Researcher: The target is the bacterial thiamine biosynthesis protein ThiS: MVSFMRVRVKLFGLLGRRFPDYDLEKGLEVEVPEGARIGELLARLEISNNEDAVVTVNGLVQKTDRTLKHRDLVYIFQSVVGG

The starting minibinder is: SPTFKDFSKEQFYVVMSALSSIMEFHETGEGTPEELIRDIEEGMKEVNLSPKQFKDLFKLVVKHYGLIDELKKMAKKAPPPLKKFYEEVLRELQ

In silico complex, binder last:
Amino acid sequence: MVSFMRVRVKLFGLLGRRFPDYDLEKGLEVEVPEGARIGELLARLEISNNEDAVVTVNGLVQKTDRTLKHRDLVYIFQSVVGG
Amino acid sequence: SPTFKDFSKEQFYVVMSALSSIMEFHETGEGTPEELIRDIEEGMKEVNLSPKQFKDLFKLVVKHYGLIDELKKMAKKAPPPLKKFYEEVLRELQ
């Protein structure tokens, strides 16, 4: 049986435009399976790995294989492309 | 005038971590401003960022992600050492 957990996500740059009523102050509450990794979260949000997004968890830049924990605060920044 | 090309990827990540930690500090109230500042300064040392370089890159990041209004909100609530830095950044972004 798969247990679920919740993480709080904030989207920066143009990423928030994908979600109509998105409010940076509230962010998004996202349910993922317990033990989910950042890459799985990005996939559920339809954020491609090829976008080179910068992801922080609890204030630190992390790679997509980092395991998430219940109530993690995840910030996702659109890549600074071209520079 | 500095641009993102003037900085390494590692320097960029340190500033992104600093911005994220700053926003989390103001969101949650957890930790102390002294711990936050210490952690940021340790990261700056690791990637050879001077205080001026850090501020320059921090300004680029805030502008790029459209966070000037968020920085203004944080400056209203900030404890003194953070408030001084935020106000300095805001003045230079005018």
């Amino acid at each position: 049986m798969v247990s679920f957990m919740r993480v709080r996500v904030k989207l920066f740059g143009l990423l928030g435009r994908r979600f109509p009523d998105y409010d940076l102050e509230k962010g998004l509450e996202v349910e993922v399976p317990e033990g989910a990794r950042i890459g799985e979260l990005l996939a559920r949000l339809e954020i491609s790995n090829n976008e080179d997004a910068v992801v922080t968890v609890n204030g630190l830049v992390q790679k997509t294989d980092r395991t998430l924990k219940h109530r993690d605060l995840v910030y996702i920044f659109q890549s600074v492309v071209g520079g | 005038s500095p641009t993102f090309k003037d900085f390494s990827k590692e320097q960029f990540y340190v500033v992104m971590s600093a911005l994220s930690s700053i926003m989390e500090f103001h969101e949650t109230g957890e930790g102390t401003p002294e711990e936050l500042i210490r952690d940021i300064e340790e990261g700056m040392k690791e990637v050879n960022l001077s205080p001026k370089q850090f501020k320059d890159l921090f300004k680029l990041v805030v502008k790029h992600y459209g966070l000037i209004d968020e920085l203004k909100k944080m400056a209203k609530k900030a404890p003194p050492p953070l408030k001084k830095f935020y106000e300095e950044v805001l003045r230079e972004l005018q």

Modeller: All structures and binding changes here are computed predictions, not observations.

Researcher: Is the M16V, S17T mutant likely to gain or lose affinity?

Modeller: It is predicted to lose affinity. In binder helix 1, M16 spans target V54 and F77, whereas valine reaches only F77. T17 lacks serine's hydrogen bond to the target V61 backbone. Either loss could be responsible.

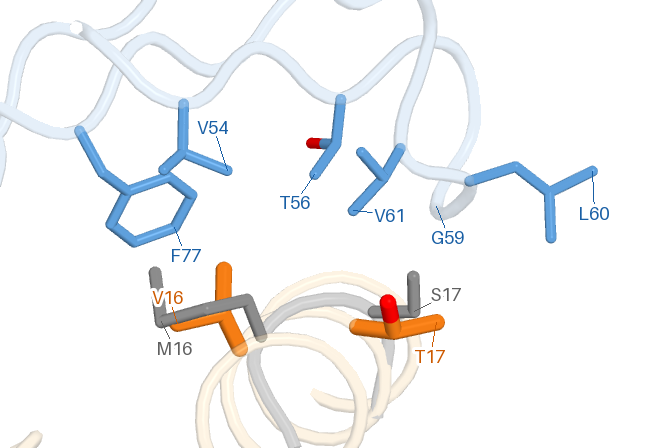
M16V and S17T near target V54, V61 and F77, with old side chains gray, new ones orange and target residues blue. In every panel, a dashed line is a polar contact in that particular model; the discussion ignores those that don't recur across predictions.

Researcher: If we swap in E27D, does the binder hold on any differently?

Modeller: Yes, it is predicted to hold on better, and becomes the incumbent. This helix 1 carboxylate keeps its salt bridge to target K10 and adds a hydrogen bond to target Y75. That may help, as may new hydrogen bonds from binder H64 to target S79 and V80.

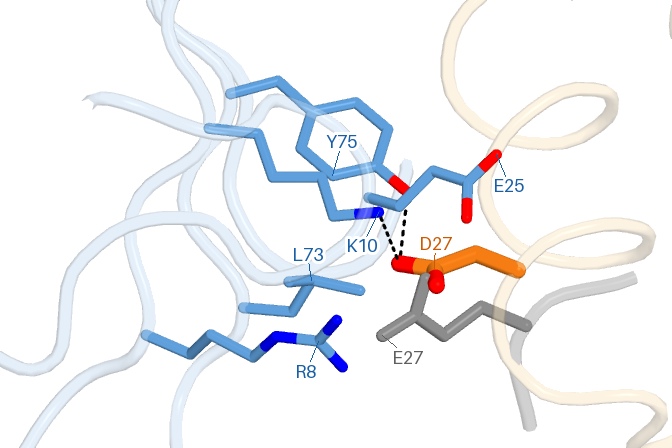
E27D near target R8, K10 and Y75.

Researcher: Does S17A make this a better binder?

Modeller: No, a worse one in the predictions. Alanine has no hydroxyl to bond with the target V61 backbone, and it loses contact with target L60. Binder S21 also gives up its bond to target G59, suggesting that S17 helps seat the helix against this loop.

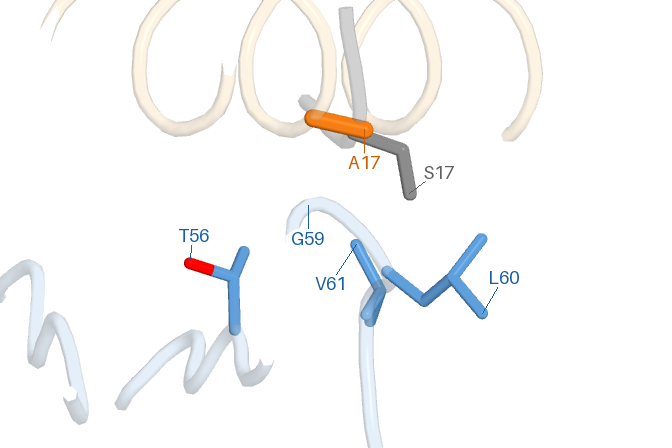
S17A near target G59, L60 and V61.

Researcher: Should D69E bind worse than the incumbent?

Modeller: No, predicted binding is about the same, so D69 stays. Neither acid makes a lasting target contact from this helix 4 position.

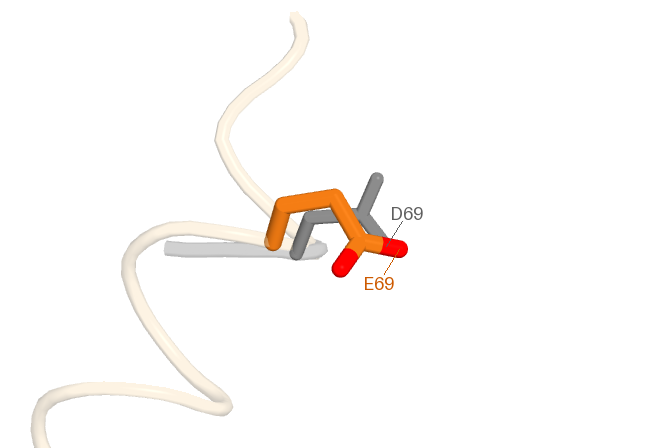
D69E, with no target residue near enough to draw.

Researcher: If F12Y and L67Y were the only differences, would binding remain the same?

Modeller: No, predicted binding falls sharply. In helix 1, binder residue 12 shifts from target V54 to V80. In helix 4, residue 67 keeps target F12 but trades F77 for L24. The larger side chains may displace helix 1, since binder S17 also loses its bond to target V61.

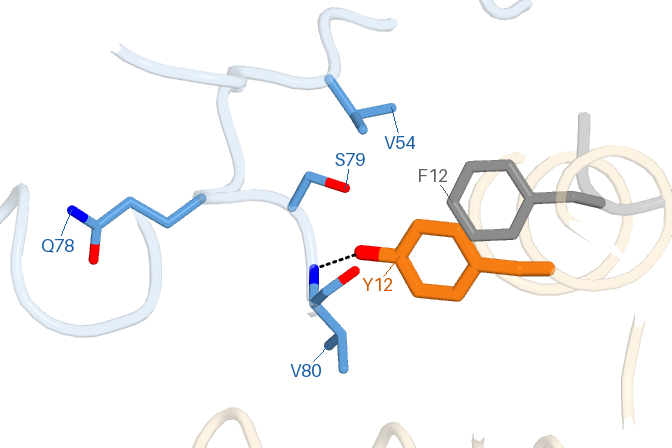
Binder F12Y near target V54 and V80.

Researcher: Do S17I and Y65H make the binder stickier?

Modeller: No, it is predicted to be far less sticky. The pair removes the S17 hydroxyl and the helix 3 tyrosine that lies against target F77, Q78 and S79. The mutant's placement is too uncertain to describe new contacts.

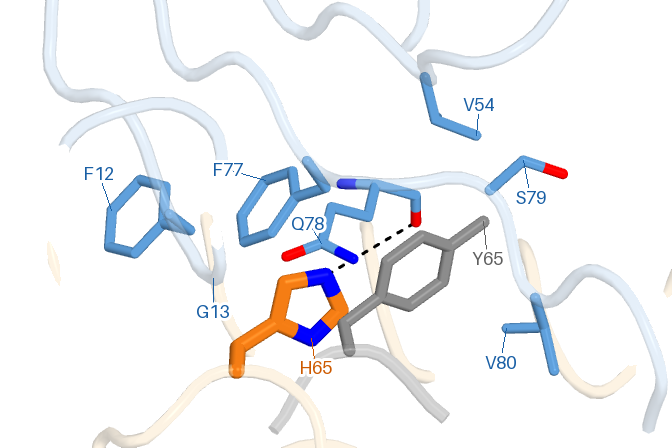
Y65H near target F77, Q78 and S79.

Researcher: Is E24D likely to gain or lose affinity?

Modeller: The prediction is a loss. In helix 1, E24 rests against target N58 and L73 and hydrogen-bonds to the G59 backbone. Aspartate keeps only L73, perhaps because it offers less nonpolar surface and a shorter reach.

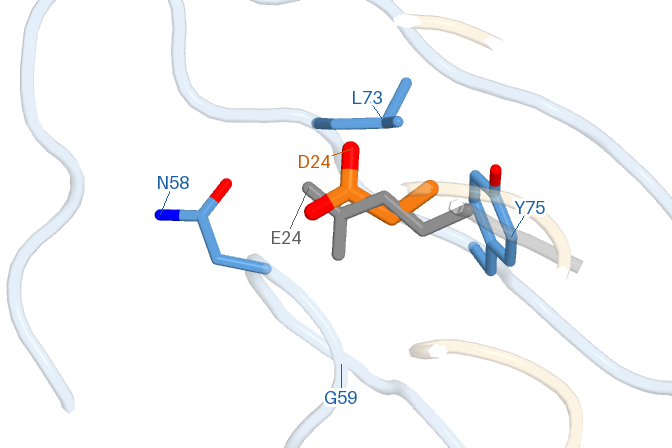
E24D near target N58, G59 and L73.

Researcher: With G66S and L67V swapped in, does the grip change?

Modeller: Not really, as modelled, and neither is kept. Binder loop residue 66 only grazes the target either way. V67 loses target F77 but still meets target F12, while binder L19 picks up F77, possibly compensating.

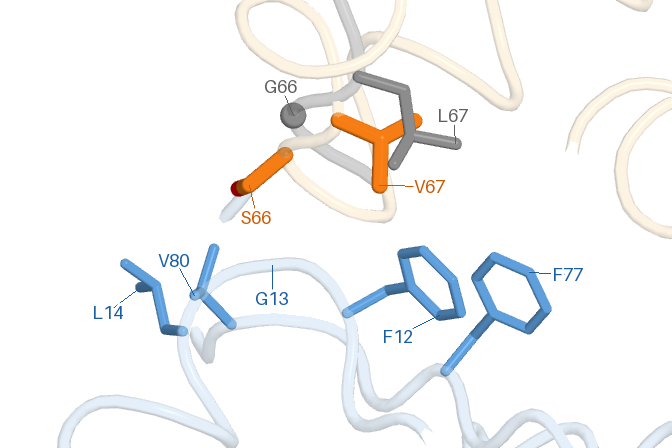
G66S and L67V near target F12, G13 and F77.

Researcher: Does Y65S make a better binder?

Modeller: No, it is predicted to make a far worse one. No reliable arrangement emerges for the complex, but serine is presumably too small to replace the ring against target F77, Q78 and S79.

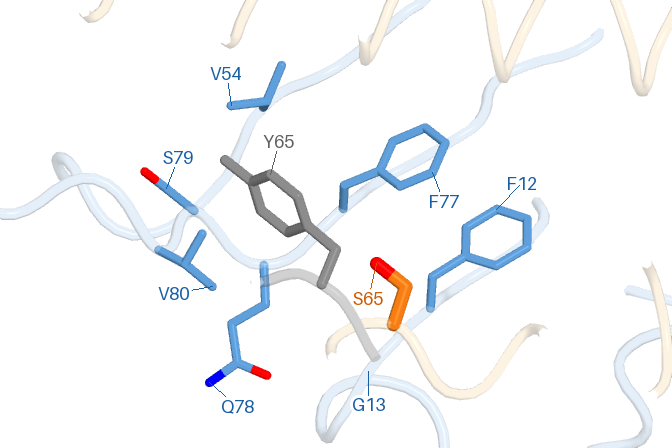
Y65S near target F77, Q78 and S79.

Researcher: Should the Y13W, D27T mutant bind worse than the incumbent?

Modeller: Yes, far worse by prediction. In helix 1, W13 preserves the contact with target V61, but neutral T27 forfeits the salt bridge to target K10 and the hydrogen bond to Y75. The missing charge is the likelier cause, though the pair cannot be separated.

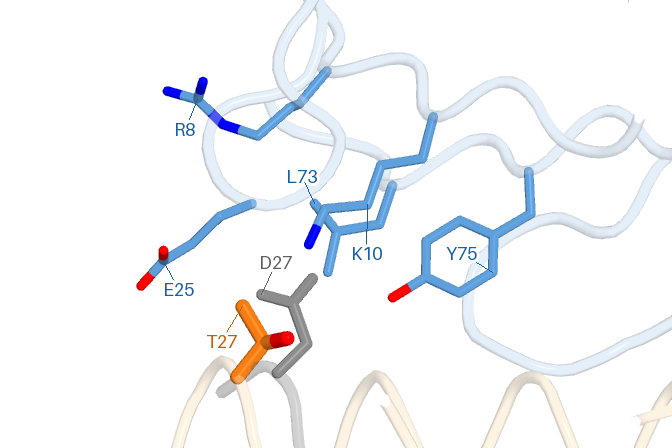
D27T near target R8, K10 and Y75.

Researcher: With L67R as the only difference, would binding remain the same?

Modeller: No, computed binding drops steeply. Like tyrosine here, arginine keeps target F12 but exchanges F77 for L24, and binder F12 and M16 both leave target V54. A long, charged side chain probably fits poorly beside the target's two phenylalanines.

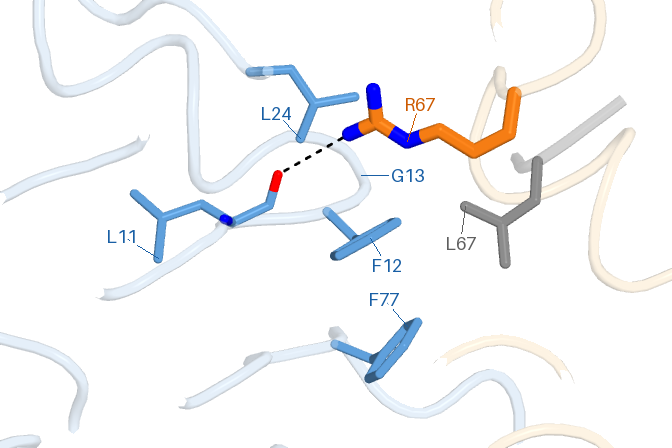
L67R near target F12, L24 and F77.

Researcher: Does M16I make the binder stickier?

Modeller: No, it is modelled as about equally sticky, so M16 stays. Isoleucine retains target F77 and lets go of V54, which binder Y13 now covers. That may offset the loss. The bond from binder D27 to target Y75 also disappears without evident cost.

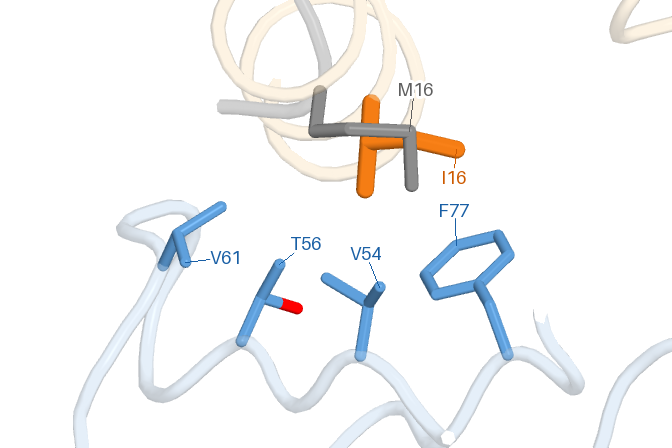
M16I near target V54 and F77.

Researcher: Is the L19M, Y65M mutant likely to gain or lose affinity?

Modeller: A large loss is predicted. M19, in helix 1, settles against target F77. M65 keeps target F77 and Q78, loses S79 and forms a backbone hydrogen bond with G13. These contacts hardly explain so large a drop, though flexible methionine may substitute poorly for a flat ring.

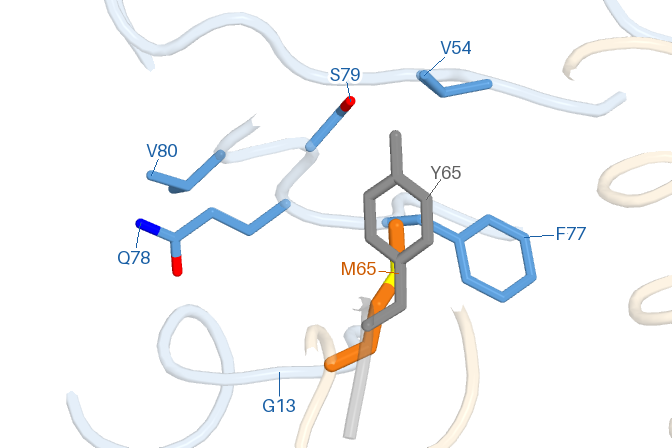
Y65M near target G13, F77 and Q78.

Researcher: If we swap in Y65H alone, does the binder hold on differently?

Modeller: Yes, its predicted hold weakens. Histidine touches target F12, G13 and F77 and bonds to the Q78 backbone, but no longer lies against Q78 and S79. Binder M23 also loses target F77. The smaller, more polar ring seems only a partial replacement.

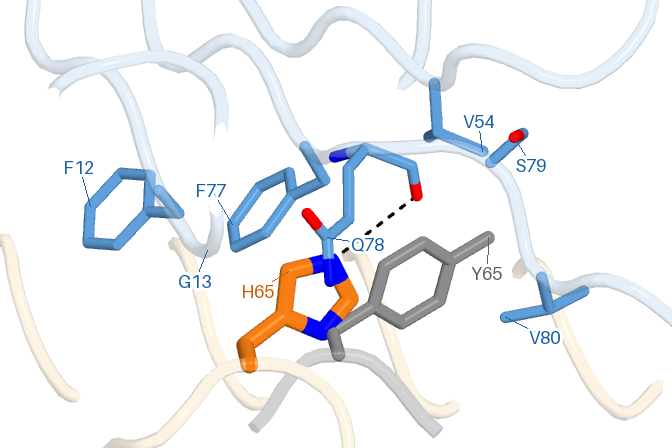
Y65H near target F12, G13, F77 and Q78.

Researcher: Does E24S make a better binder?

Modeller: No, the prediction is a worse one. Serine gains a backbone hydrogen bond with target Y75 but abandons N58, G59 and L73. As with aspartate, reduced packing may be the problem.

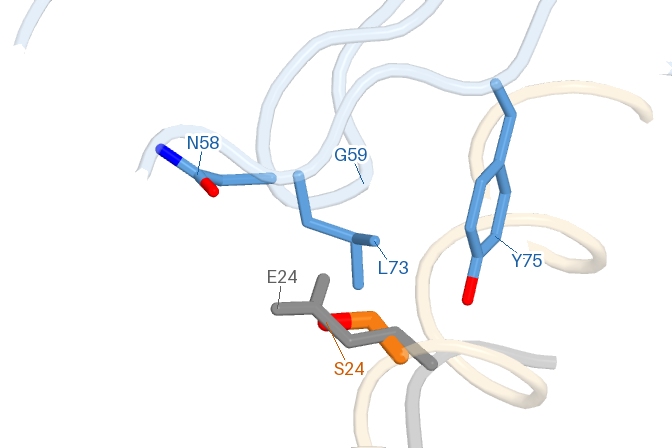
E24S near target N58, L73 and Y75.

Researcher: Should S17F with Y65L bind worse than the incumbent?

Modeller: Yes, it is expected to bind far worse. Its position on the target is unresolved, so I can only infer that losing both the serine hydroxyl and the tyrosine ring is costly.

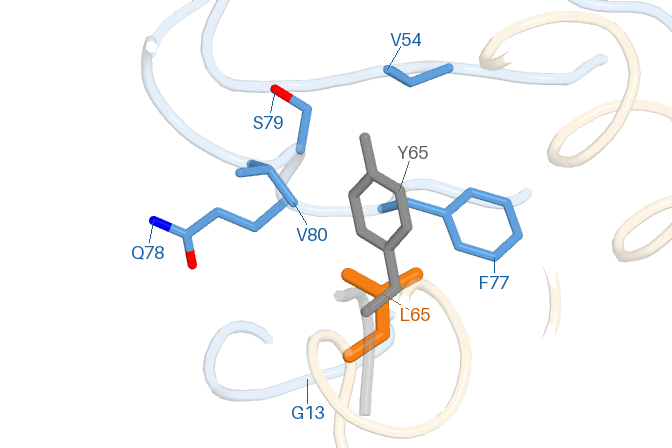
Y65L near target F77, Q78 and S79.

Researcher: If only D27P and K63P differed, would binding remain the same?

Modeller: No, predicted binding decreases greatly. P27 loses the links to target K10 and Y75. K63, in helix 3, only brushes target V80, and P63 makes no stable contact. Proline lacks the backbone NH that helices rely on, so either mutation could also distort the binder.

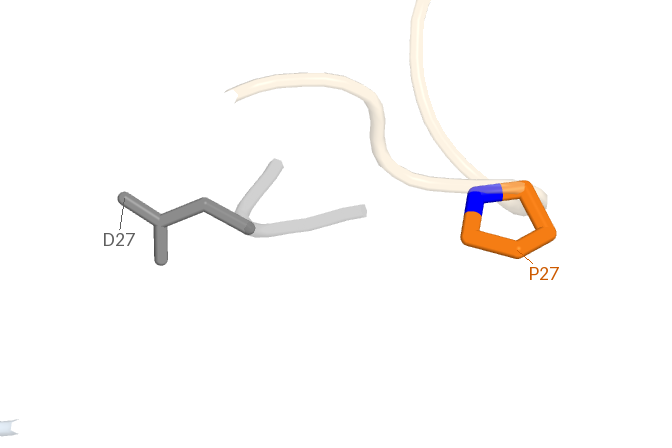
D27P, with the old binder overlaid on the new pose and no target residue near enough to draw.

Researcher: Do E24V and K77E make the binder stickier?

Modeller: Yes, stickier in the predictions, and this mutant becomes the incumbent. V24 gives up the bond to target G59 but keeps N58 and L73 and adds Y75, plausibly because its branched hydrocarbon suits that largely nonpolar patch. Binder residue 77, in helix 4, has no persistent target contact, though its charge reversal could contribute.

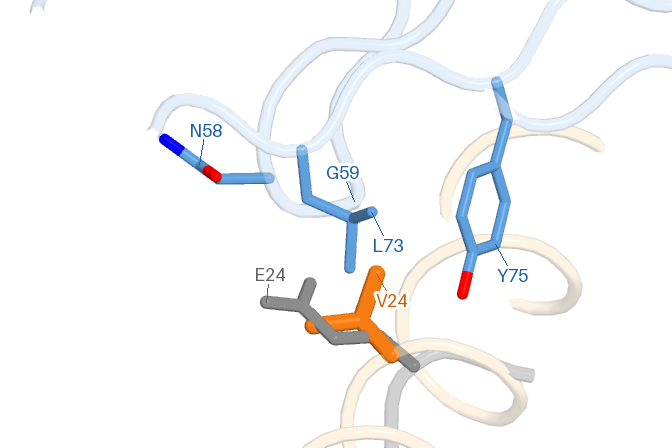
E24V near target N58, L73 and Y75.

Researcher: Is D27E now likely to gain or lose affinity?

Modeller: Likely neither, as predicted affinity holds, so D27 stays. Aspartate here pairs with target R8 and K10, and glutamate with K10 alone. Both now hydrogen-bond to target Y75, which may be why the choice of acid matters less than before.

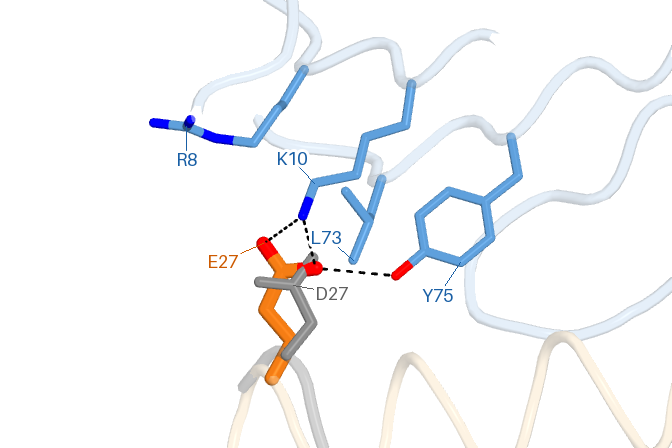
D27E near target R8, K10 and Y75.

Researcher: Which design is best overall?

Modeller: The one carrying E24V, E27D and K77E. It is predicted to bind far better than the start, with a confidently modelled interface: SPTFKDFSKEQFYVVMSALSSIMVFHDTGEGTPEELIRDIEEGMKEVNLSPKQFKDLFKLVVKHYGLIDELKKMAKEAPPPLKKFYEEVLRELQ

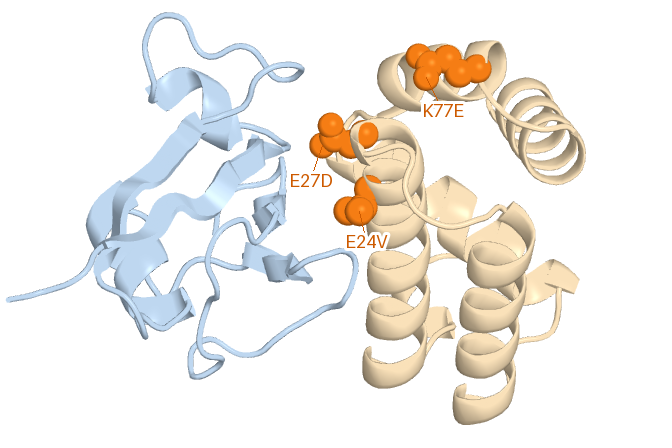
The final complex, with the target pale blue, the binder pale orange and the side chains changed by E24V, E27D and K77E as orange spheres.

Researcher: What does this target want from a binder?

Modeller: The predictions favor nonpolar cover for the target's strands, bordered by polar links. In binder helix 1, that means methionine or isoleucine at 16 against target F77, M23 against target F12, Y75 and F77, and probably valine at 24 against target L73 and Y75. Binder S17, S20 and S21 supply hydrogen bonds to target V61, T56 and G59 respectively, and an acid at binder position 27 meets target K10. From helices 3 and 4, the predictions favor tyrosine at 65 and a modest aliphatic side chain at 67.

They disfavor removing the serine at 17, placing short polar residues at 24, replacing Y65 or putting arginine at 67. Tyrosine at 67, a neutral residue at 27 and prolines within helices also look risky, though that evidence comes only from paired mutations.